Tuning a nanobody against an Alteromonas DUF3630 protein

The surface this nanobody covers is a patch of loops and neighbouring strand and helix on a DUF3630 domain-containing protein from Alteromonas. It offers tryptophan, leucine and proline side chains, with acidic residues close by.

The target sequence: MPPHAANLTHAIQLTEHGVTLALPLPQTPLKTQQWVAQFGARFALNLGEPDWGADRYQIALSNEVVSCLLCIEWLCEAIWLEPLGASQSPQQLHRYLIDRLKTENA

The starting nanobody, 117 residues long: QLQLVESGGGLVQAGGSMRLSCAASGFIGDYTVGWHRQAPGKQRELVAKIAGGSTDYDDSVKGRFTISRDNTKNTVYLQMNSLKVEDTAVYYCAAFLWSGDEFRYYWGQGTQVTVSS

Backbone model:
Amino acid sequence: MPPHAANLTHAIQLTEHGVTLALPLPQTPLKTQQWVAQFGARFALNLGEPDWGADRYQIALSNEVVSCLLCIEWLCEAIWLEPLGASQSPQQLHRYLIDRLKTENA
Amino acid sequence: QLQLVESGGGLVQAGGSMRLSCAASGFIGDYTVGWHRQAPGKQRELVAKIAGGSTDYDDSVKGRFTISRDNTKNTVYLQMNSLKVEDTAVYYCAAFLWSGDEFRYYWGQGTQVTVSS
């Protein structure tokens, strides 16, 4: 899971298609599982079943407010979230994450 | 330690073709192998990758570039057709494998491709 929450606001970046996380990638499979569990706990998101590809990891994260797919791809050196569902947008997802940081870190 | 050496770069005119090779010092059949490029002043970007029998391409090169693998030679290729000036970059191969408790991740040193108009 990412560094101290005060720095996360700058790392969480809205894009046209989702939310990019400008954070270091986890370096082992165990650290990946720990990273994702900590992310889910920090943002109050339930973890779905992980999907391990060749160089890509995906997991659905959701609660009653938002639903998204968290993706890590090591060859692209990228971590991002994609909204899931017709009523979900990148803007709504980004707002949720930012608001959750303010509530828990204030 | 797996070593990767790219070759086959050089100067080519727009519309031309070129084939890059990524030779590995050992077996790479279990790895996901990617070709990346970095133009001056830009971030490195993945242009193609191959894992087992599956390939994937960046939209900017679809239909023009083909990645392939010869496991008997421990070599991965990038066939580049219909080259454009914007394809000018240093091209790198990288290999990624997760195995048990660790990731194995190796990069080559790169080969220059220059496309002249």

Numbering runs sequentially along each chain and follows no antibody scheme. Nothing here is measured; every structure and outcome is a computed prediction.

At the start, the nanobody's third binding loop, CDR3, sets Phe96, Trp98, Phe103 and Tyr105 against the target. Its Thr32 in CDR1, Lys49 in CDR2 and framework residues His36, Arg44 and Leu46 complete the interface. Each candidate edits the best nanobody so far, called the baseline, and its edits carry forward only if predicted binding improves.

What happens to binding with glycine 100 to leucine and tyrosine 105 to arginine? Gly100 grazes target Pro29, while Tyr105 rests on target Trp74 and hydrogen-bonds to its backbone.

Result: It likely goes down. No reliable bound arrangement emerges. A charged arginine may be a poor substitute for a ring beside tryptophan, but either edit could be responsible.

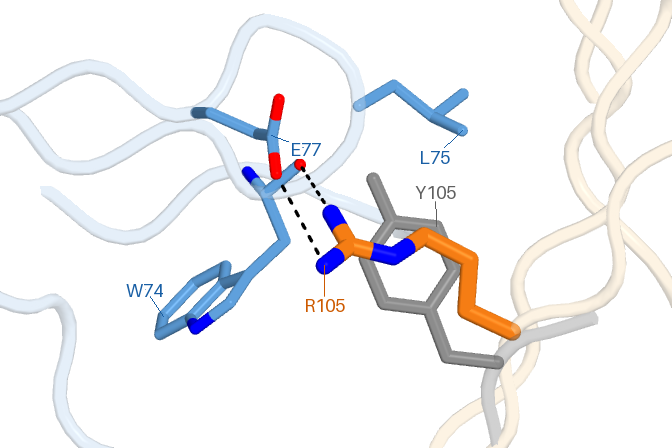
Tyrosine 105 to arginine near target Trp74, Leu75 and Glu77, with the old side chain gray, the new one orange and target residues blue. Each close-up shows one of several predicted models, with close polar atoms joined by dashes; the text goes by what most predictions agree on, which may be fewer bonds.

If only improvements are worth keeping, does tryptophan 98 to phenylalanine with tyrosine 105 to arginine qualify? Trp98 lies against target Pro29 and Trp52, and Tyr105 against target Trp74.

Result: It doesn't; predicted binding falls sharply. The complex is again uncertain. Arg105 is common to both losses, which casts suspicion on it without isolating it.

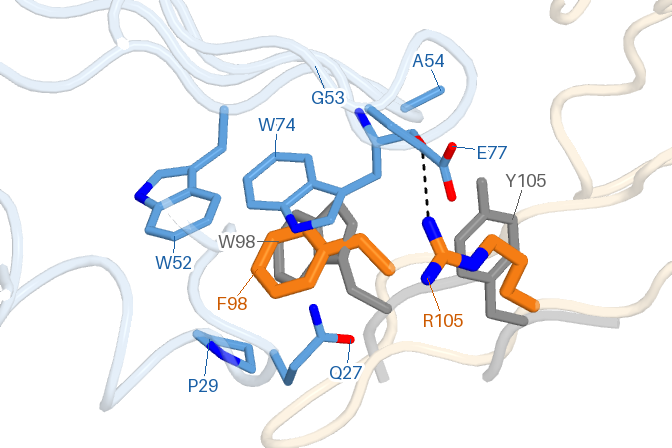
Tryptophan 98 to phenylalanine and tyrosine 105 to arginine, with target Pro29, Trp52 and Trp74.

Is alanine 94 to arginine with glycine 100 to glutamate beneficial, detrimental or neutral? The old residues only brush target Leu75 and Pro29, respectively.

Result: Neutral, as predicted binding goes. Arg94 meets target Leu75 and forms a salt bridge with target Glu77, while Glu100 stays peripheral. Losses may cancel the gain: Trp98 leaves target Pro29, and Tyr105 gives up its hydrogen bond.

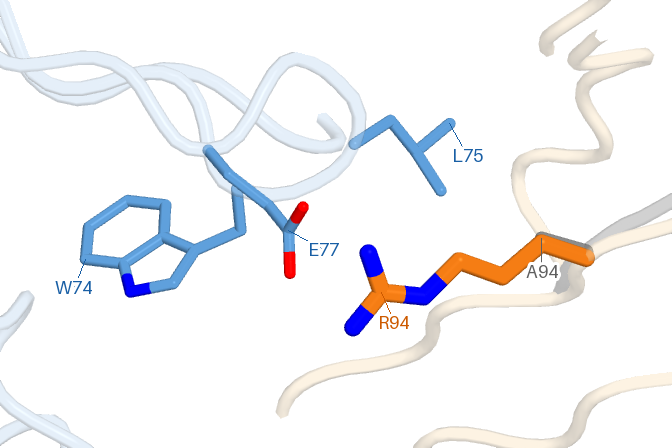
Alanine 94 to arginine, with target Trp74, Leu75 and Glu77.

How does binding respond to threonine 32 to leucine and tyrosine 105 to phenylalanine? The nanobody's Thr32 sits against target Asp55 and Leu75, and Tyr105 holds target Trp74.

Result: It likely weakens. With no dependable pose, contacts cannot explain why. One possibility is that the larger, nonpolar leucine sits poorly beside an aspartate.

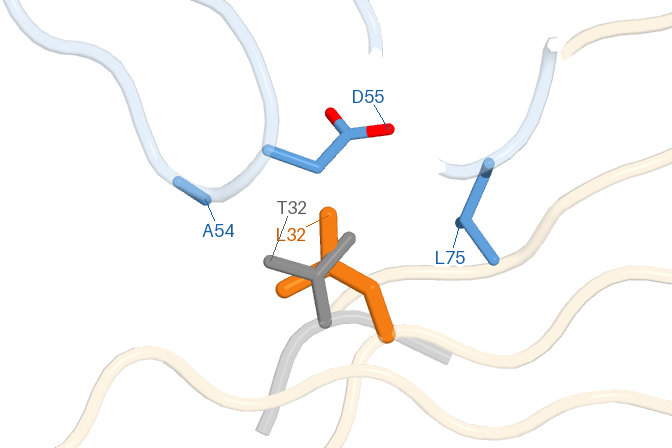
Threonine 32 to leucine, with target Ala54, Asp55 and Leu75.

Does glycine 100 to glutamate with tyrosine 105 to methionine earn a place? Gly100 hardly reaches target Pro29, and Tyr105 both packs against and hydrogen-bonds to target Trp74.

Result: It does; predicted binding rises, and both edits enter the baseline. Met105 settles against target Leu75, while Glu100 only skims target Pro29, which Trp98 no longer presses against. Flexible, nonpolar methionine plausibly suits the leucine, though neither edit is tested alone.

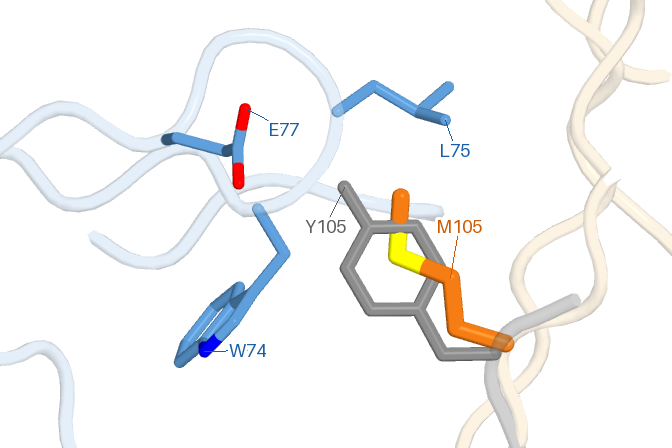
Tyrosine 105 to methionine, with target Trp74, Leu75 and Glu77.

Which label fits tryptophan 98 to serine with phenylalanine 103 to leucine: beneficial, detrimental or neutral? Trp98 now contacts target Trp52 and hydrogen-bonds to the backbone of target Gly53. Phe103 spans target Gln27, Thr28, Pro29, Trp52 and Trp74.

Result: Detrimental, by prediction. Ser98 just grazes target Ala54, and Leu103 keeps the old partners except Trp52. Withdrawing both side chains from that target tryptophan may be the cost.

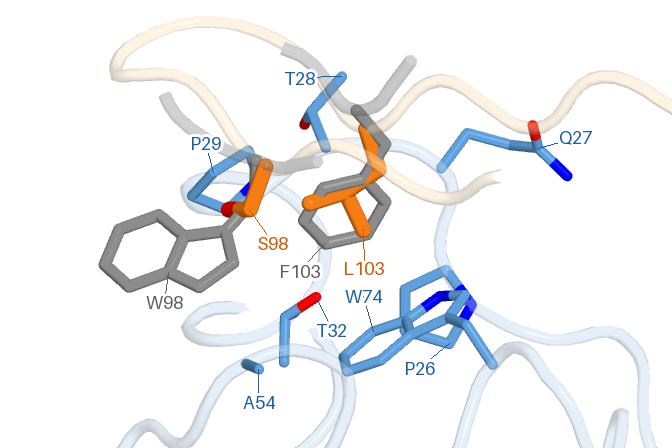
Phenylalanine 103 to leucine and tryptophan 98 to serine, with target Pro29, Ala54 and Trp74.

Where does binding go with tryptophan 98 to phenylalanine and glutamate 102 to serine? Trp98 engages target Trp52 and Gly53, while Glu102 skims target Pro29.

Result: It likely goes down. Phe98 contacts target Trp52, Ala54 and Trp74, and Ser102 remains marginal. Phenylalanine keeps a bulky ring but cannot make the hydrogen bond, which may be a poor trade.

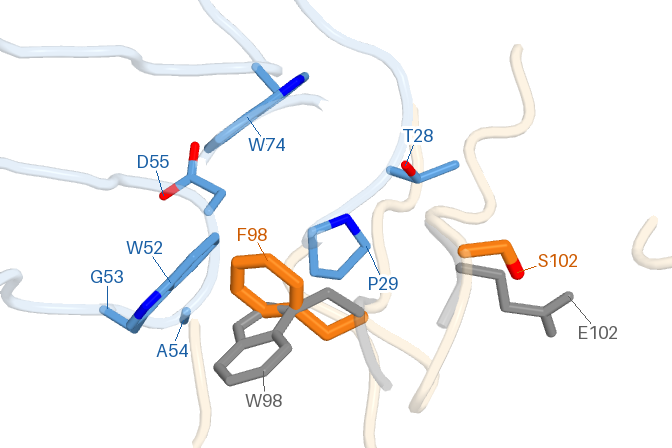
Tryptophan 98 to phenylalanine and glutamate 102 to serine, with target Pro29, Trp52 and Gly53.

Does tryptophan 98 to isoleucine, again with glutamate 102 to serine, count as an improvement? The same contacts with target Trp52, Gly53 and Pro29 are in play.

Result: It doesn't; predicted binding is about flat. Ile98 nestles against target Trp52, Asp55 and Trp74. Since the previous candidate also carries Ser102, isoleucine outperforms phenylalanine here, perhaps because a compact, branched shape fits more easily.

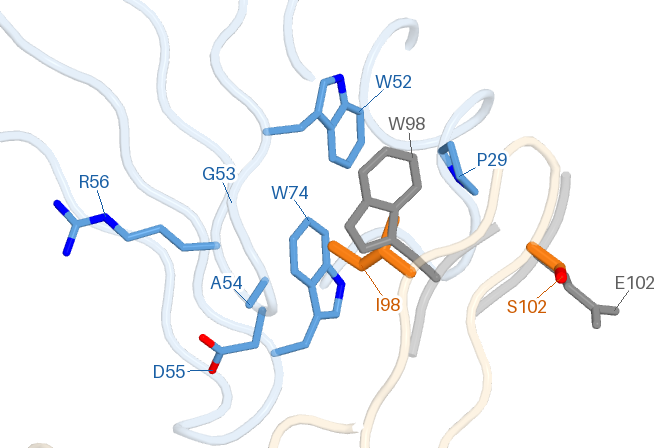
Tryptophan 98 to isoleucine and glutamate 102 to serine, with target Trp52, Asp55 and Trp74.

Is alanine 51 to tyrosine with tryptophan 98 to serine beneficial, detrimental or neutral? Ala51, in CDR2, scarcely reaches target Ala54, and Trp98 holds target Trp52 and Gly53.

Result: Beneficial in the prediction, so both edits join the baseline. Tyr51 leans on target Ala54, while Ser98 makes only glancing contacts. Tyrosine's longer reach is a plausible source of the gain, though it is not isolated.

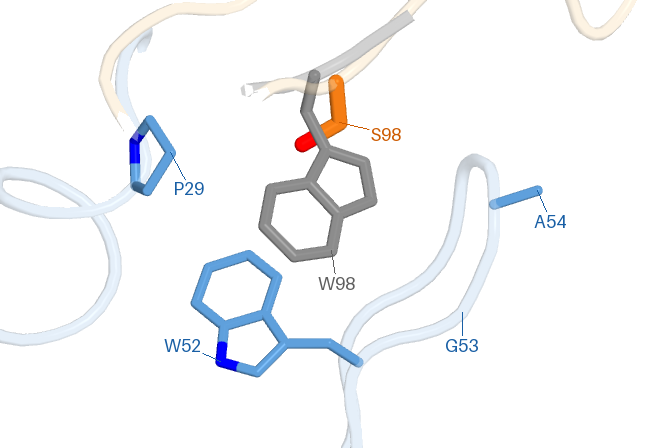
Tryptophan 98 to serine, with target Pro29, Trp52, Gly53 and Ala54.

What do phenylalanine 103 to tryptophan and methionine 105 to leucine do to binding? Phe103 covers target Gln27 through Pro29, Trp52 and Trp74. Met105 now touches target Trp74 and Leu75.

Result: It likely drops steeply. No convincing complex forms in the model. Tryptophan may overfill the space at 103, or leucine may fit poorly at 105.

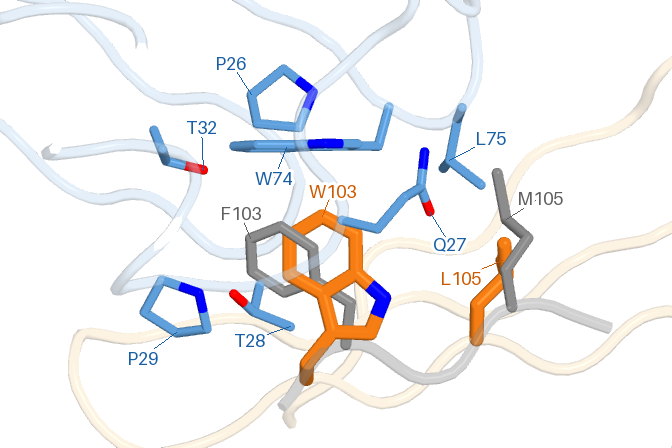
Phenylalanine 103 to tryptophan and methionine 105 to leucine, with target Pro29, Trp74 and Leu75.

Does phenylalanine 96 to valine with phenylalanine 103 to valine make the cut? Phe96 lies on target Ala54, Asp55, Trp74 and Leu75. Phe103 links the target's Pro29 region to Trp52 and Trp74.

Result: It doesn't; predicted binding is far weaker. The valines keep all those partners except Ala54, and Ser98 even gains hydrogen bonds to the target backbone. Small side chains may reach the same neighbours while filling much less space.

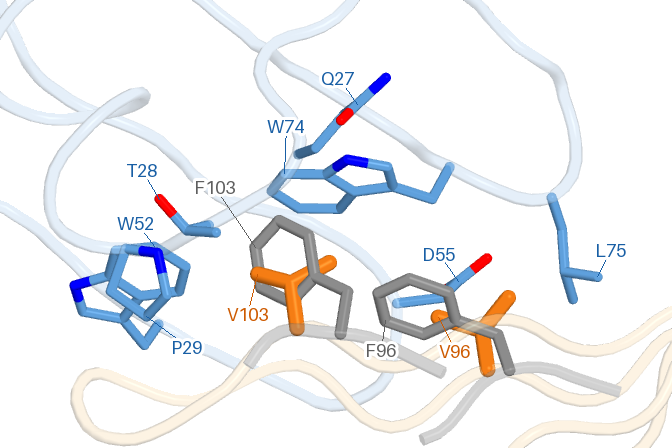
Phenylalanines 96 and 103 to valine, with target Pro29, Trp52, Trp74 and Leu75.

How should serine 99 to methionine with phenylalanine 103 to proline be labelled? Ser99 brushes target Pro29, while Phe103 sits among target Gln27 through Pro29, Trp52 and Trp74.

Result: Strongly detrimental, as computed. The binding pose is unresolved. Proline removes the aromatic ring and constrains the backbone, so it may distort CDR3, although Met99 could contribute.

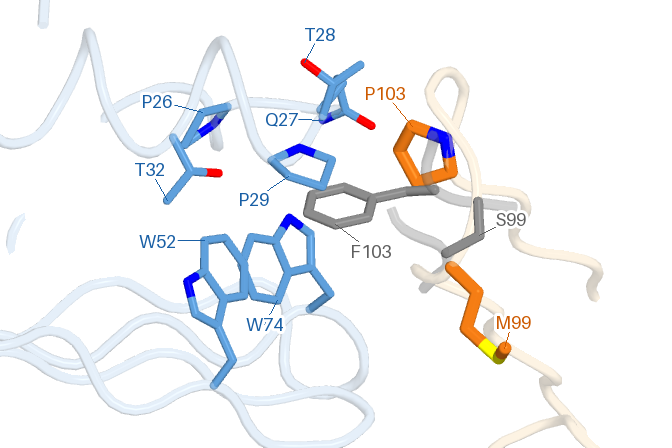
Phenylalanine 103 to proline and serine 99 to methionine, with target Pro29, Trp52 and Trp74.

What happens to binding with phenylalanine 96 to leucine and glutamate 102 to threonine? Phe96 contacts target Ala54, Asp55, Trp74 and Leu75, and Glu102 grazes target Pro29.

Result: It likely goes down a long way. Leu96 loses target Ala54, Thr102 stays peripheral, and Phe103 slips off target Trp52. New contacts from Ser98 and Glu100 suggest that the loop shifts without making up the loss.

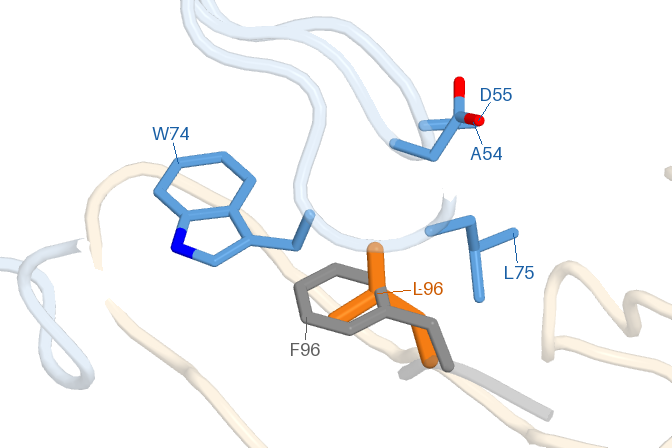
Phenylalanine 96 to leucine, with target Ala54, Asp55, Trp74 and Leu75.

Does serine 98 to valine with methionine 105 to phenylalanine qualify as an improvement? Ser98 lightly touches target Pro29 and Ala54, and Met105 rests on target Trp74 and Leu75.

Result: It qualifies; predicted binding goes up, and this becomes the baseline. Val98 fits against target Trp52, Asp55, Arg56 and Trp74, and its backbone hydrogen-bonds to that of target Ala54. Phe105 meets target Trp74, and the nanobody's Thr32 gains hydrogen bonds to target Asp55. Together these seem to outweigh the lost salt bridges from Arg44 to target Glu77 and from Lys49 to target Asp55.

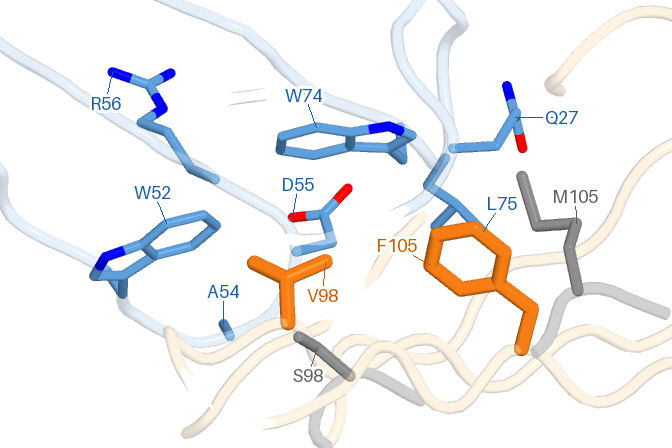
Serine 98 to valine and methionine 105 to phenylalanine, with target Trp52, Asp55, Arg56 and Trp74.

Is phenylalanine 96 to leucine with serine 99 to threonine beneficial, detrimental or neutral? Phe96 now sits on target Trp74 and Leu75, while Ser99 skirts target Pro29 and Trp52.

Result: Detrimental, in the model. Leu96 keeps both partners and adds target Asp55, and Thr99 remains marginal. The contacts alone do not explain the decline.

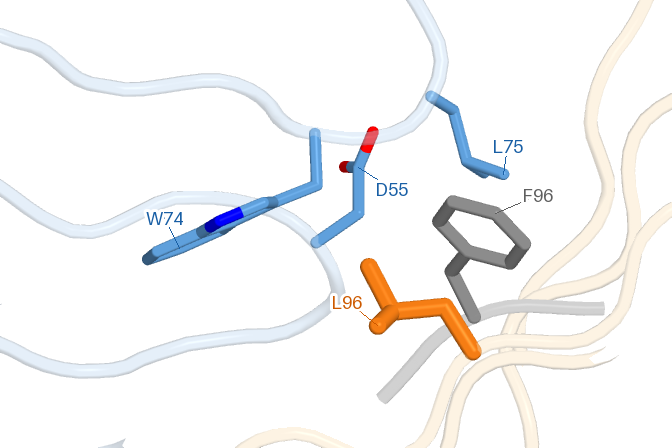
Phenylalanine 96 to leucine, with target Asp55, Trp74 and Leu75.

How does binding change with glutamate 102 to leucine and phenylalanine 105 to leucine? Glu102 hardly meets target Pro29, and Phe105 lies against target Trp74.

Result: It likely falls sharply. Both leucines make only faint contact, and the nanobody's Thr32 loses its hydrogen bonds to target Asp55, though Lys49 regains its salt bridge there. Leu105 has now appeared in two large losses, suggesting that nonpolar character alone is not enough.

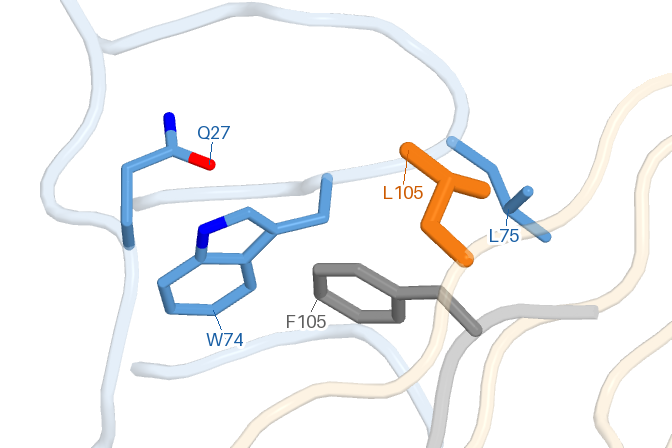
Phenylalanine 105 to leucine, with target Gln27, Trp74 and Leu75.

Is valine 33 to leucine with phenylalanine 96 to serine worth keeping? Val33, in CDR1, brushes target Leu75, and Phe96 covers target Trp74 and Leu75.

Result: It isn't; predicted binding goes down. Leu33 finds no lasting contact. Ser96 hydrogen-bonds to target Asp55 but leaves target Trp74, and the nanobody's Thr32 loses a hydrogen bond. The new polar contact probably cannot replace the ring's packing.

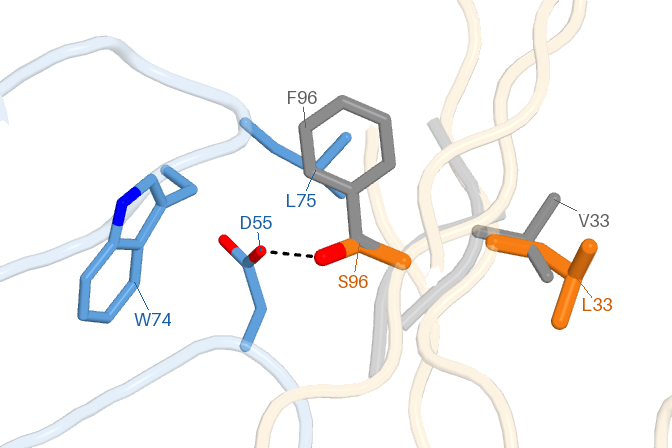
Phenylalanine 96 to serine and valine 33 to leucine, with target Asp55, Trp74 and Leu75.

Which label suits aspartate 30 to phenylalanine with phenylalanine 96 to leucine? Asp30, in CDR1, just reaches target Ala54, while Phe96 rests on target Trp74 and Leu75.

Result: Detrimental, by prediction. Phe30 has no consistent partner, and Leu96 keeps the old ones. Every candidate with Leu96 loses ground, whatever accompanies it, which suggests that the flat ring fits better.

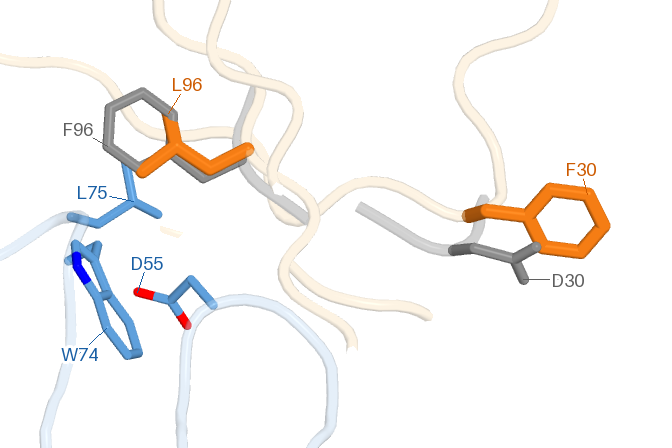
Phenylalanine 96 to leucine and aspartate 30 to phenylalanine, with target Asp55, Trp74 and Leu75.

The best design overall differs from the start by alanine 51 to tyrosine, tryptophan 98 to valine, glycine 100 to glutamate and tyrosine 105 to phenylalanine. It is predicted to bind far better than the start, with a confidently modelled interface.

Its sequence: QLQLVESGGGLVQAGGSMRLSCAASGFIGDYTVGWHRQAPGKQRELVAKIYGGSTDYDDSVKGRFTISRDNTKNTVYLQMNSLKVEDTAVYYCAAFLVSEDEFRFYWGQGTQVTVSS

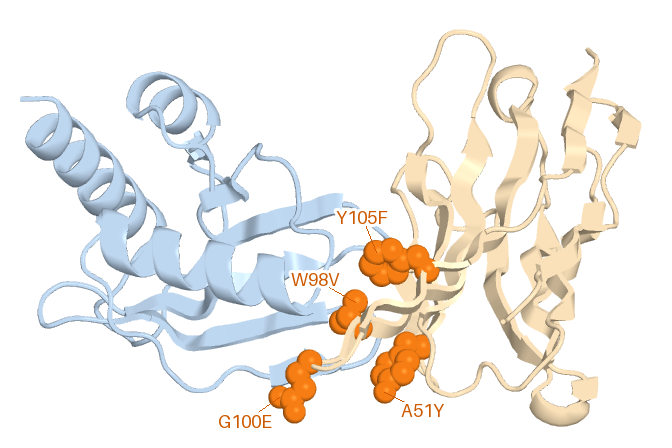
The final complex, with the target pale blue, the nanobody pale orange and side chains that differ from the start as orange spheres.

The predictions favor a binder that fits closely around target Trp52, Trp74 and Leu75, mainly through CDR3. They favor phenylalanine at 96, over target Trp74 and Leu75, and at 103, between the target's Pro29 region and both tryptophans. Position 98 does well with a compact, branched side chain such as valine, and 105 with phenylalanine or methionine. Tyr51 and Glu100 add contacts with target Ala54 and Trp52, respectively. Because the edits come in pairs, these individual preferences are inferences.

Around that core, the favored design has polar anchors: its Thr32 bonds to target Asp55, His36 to the backbone of target Leu75, and Lys49 to target Glu73. The predictions argue against replacing Phe96 or Phe103, putting arginine or leucine at 105, or counting on an extra salt bridge or hydrogen bond to make up for lost packing.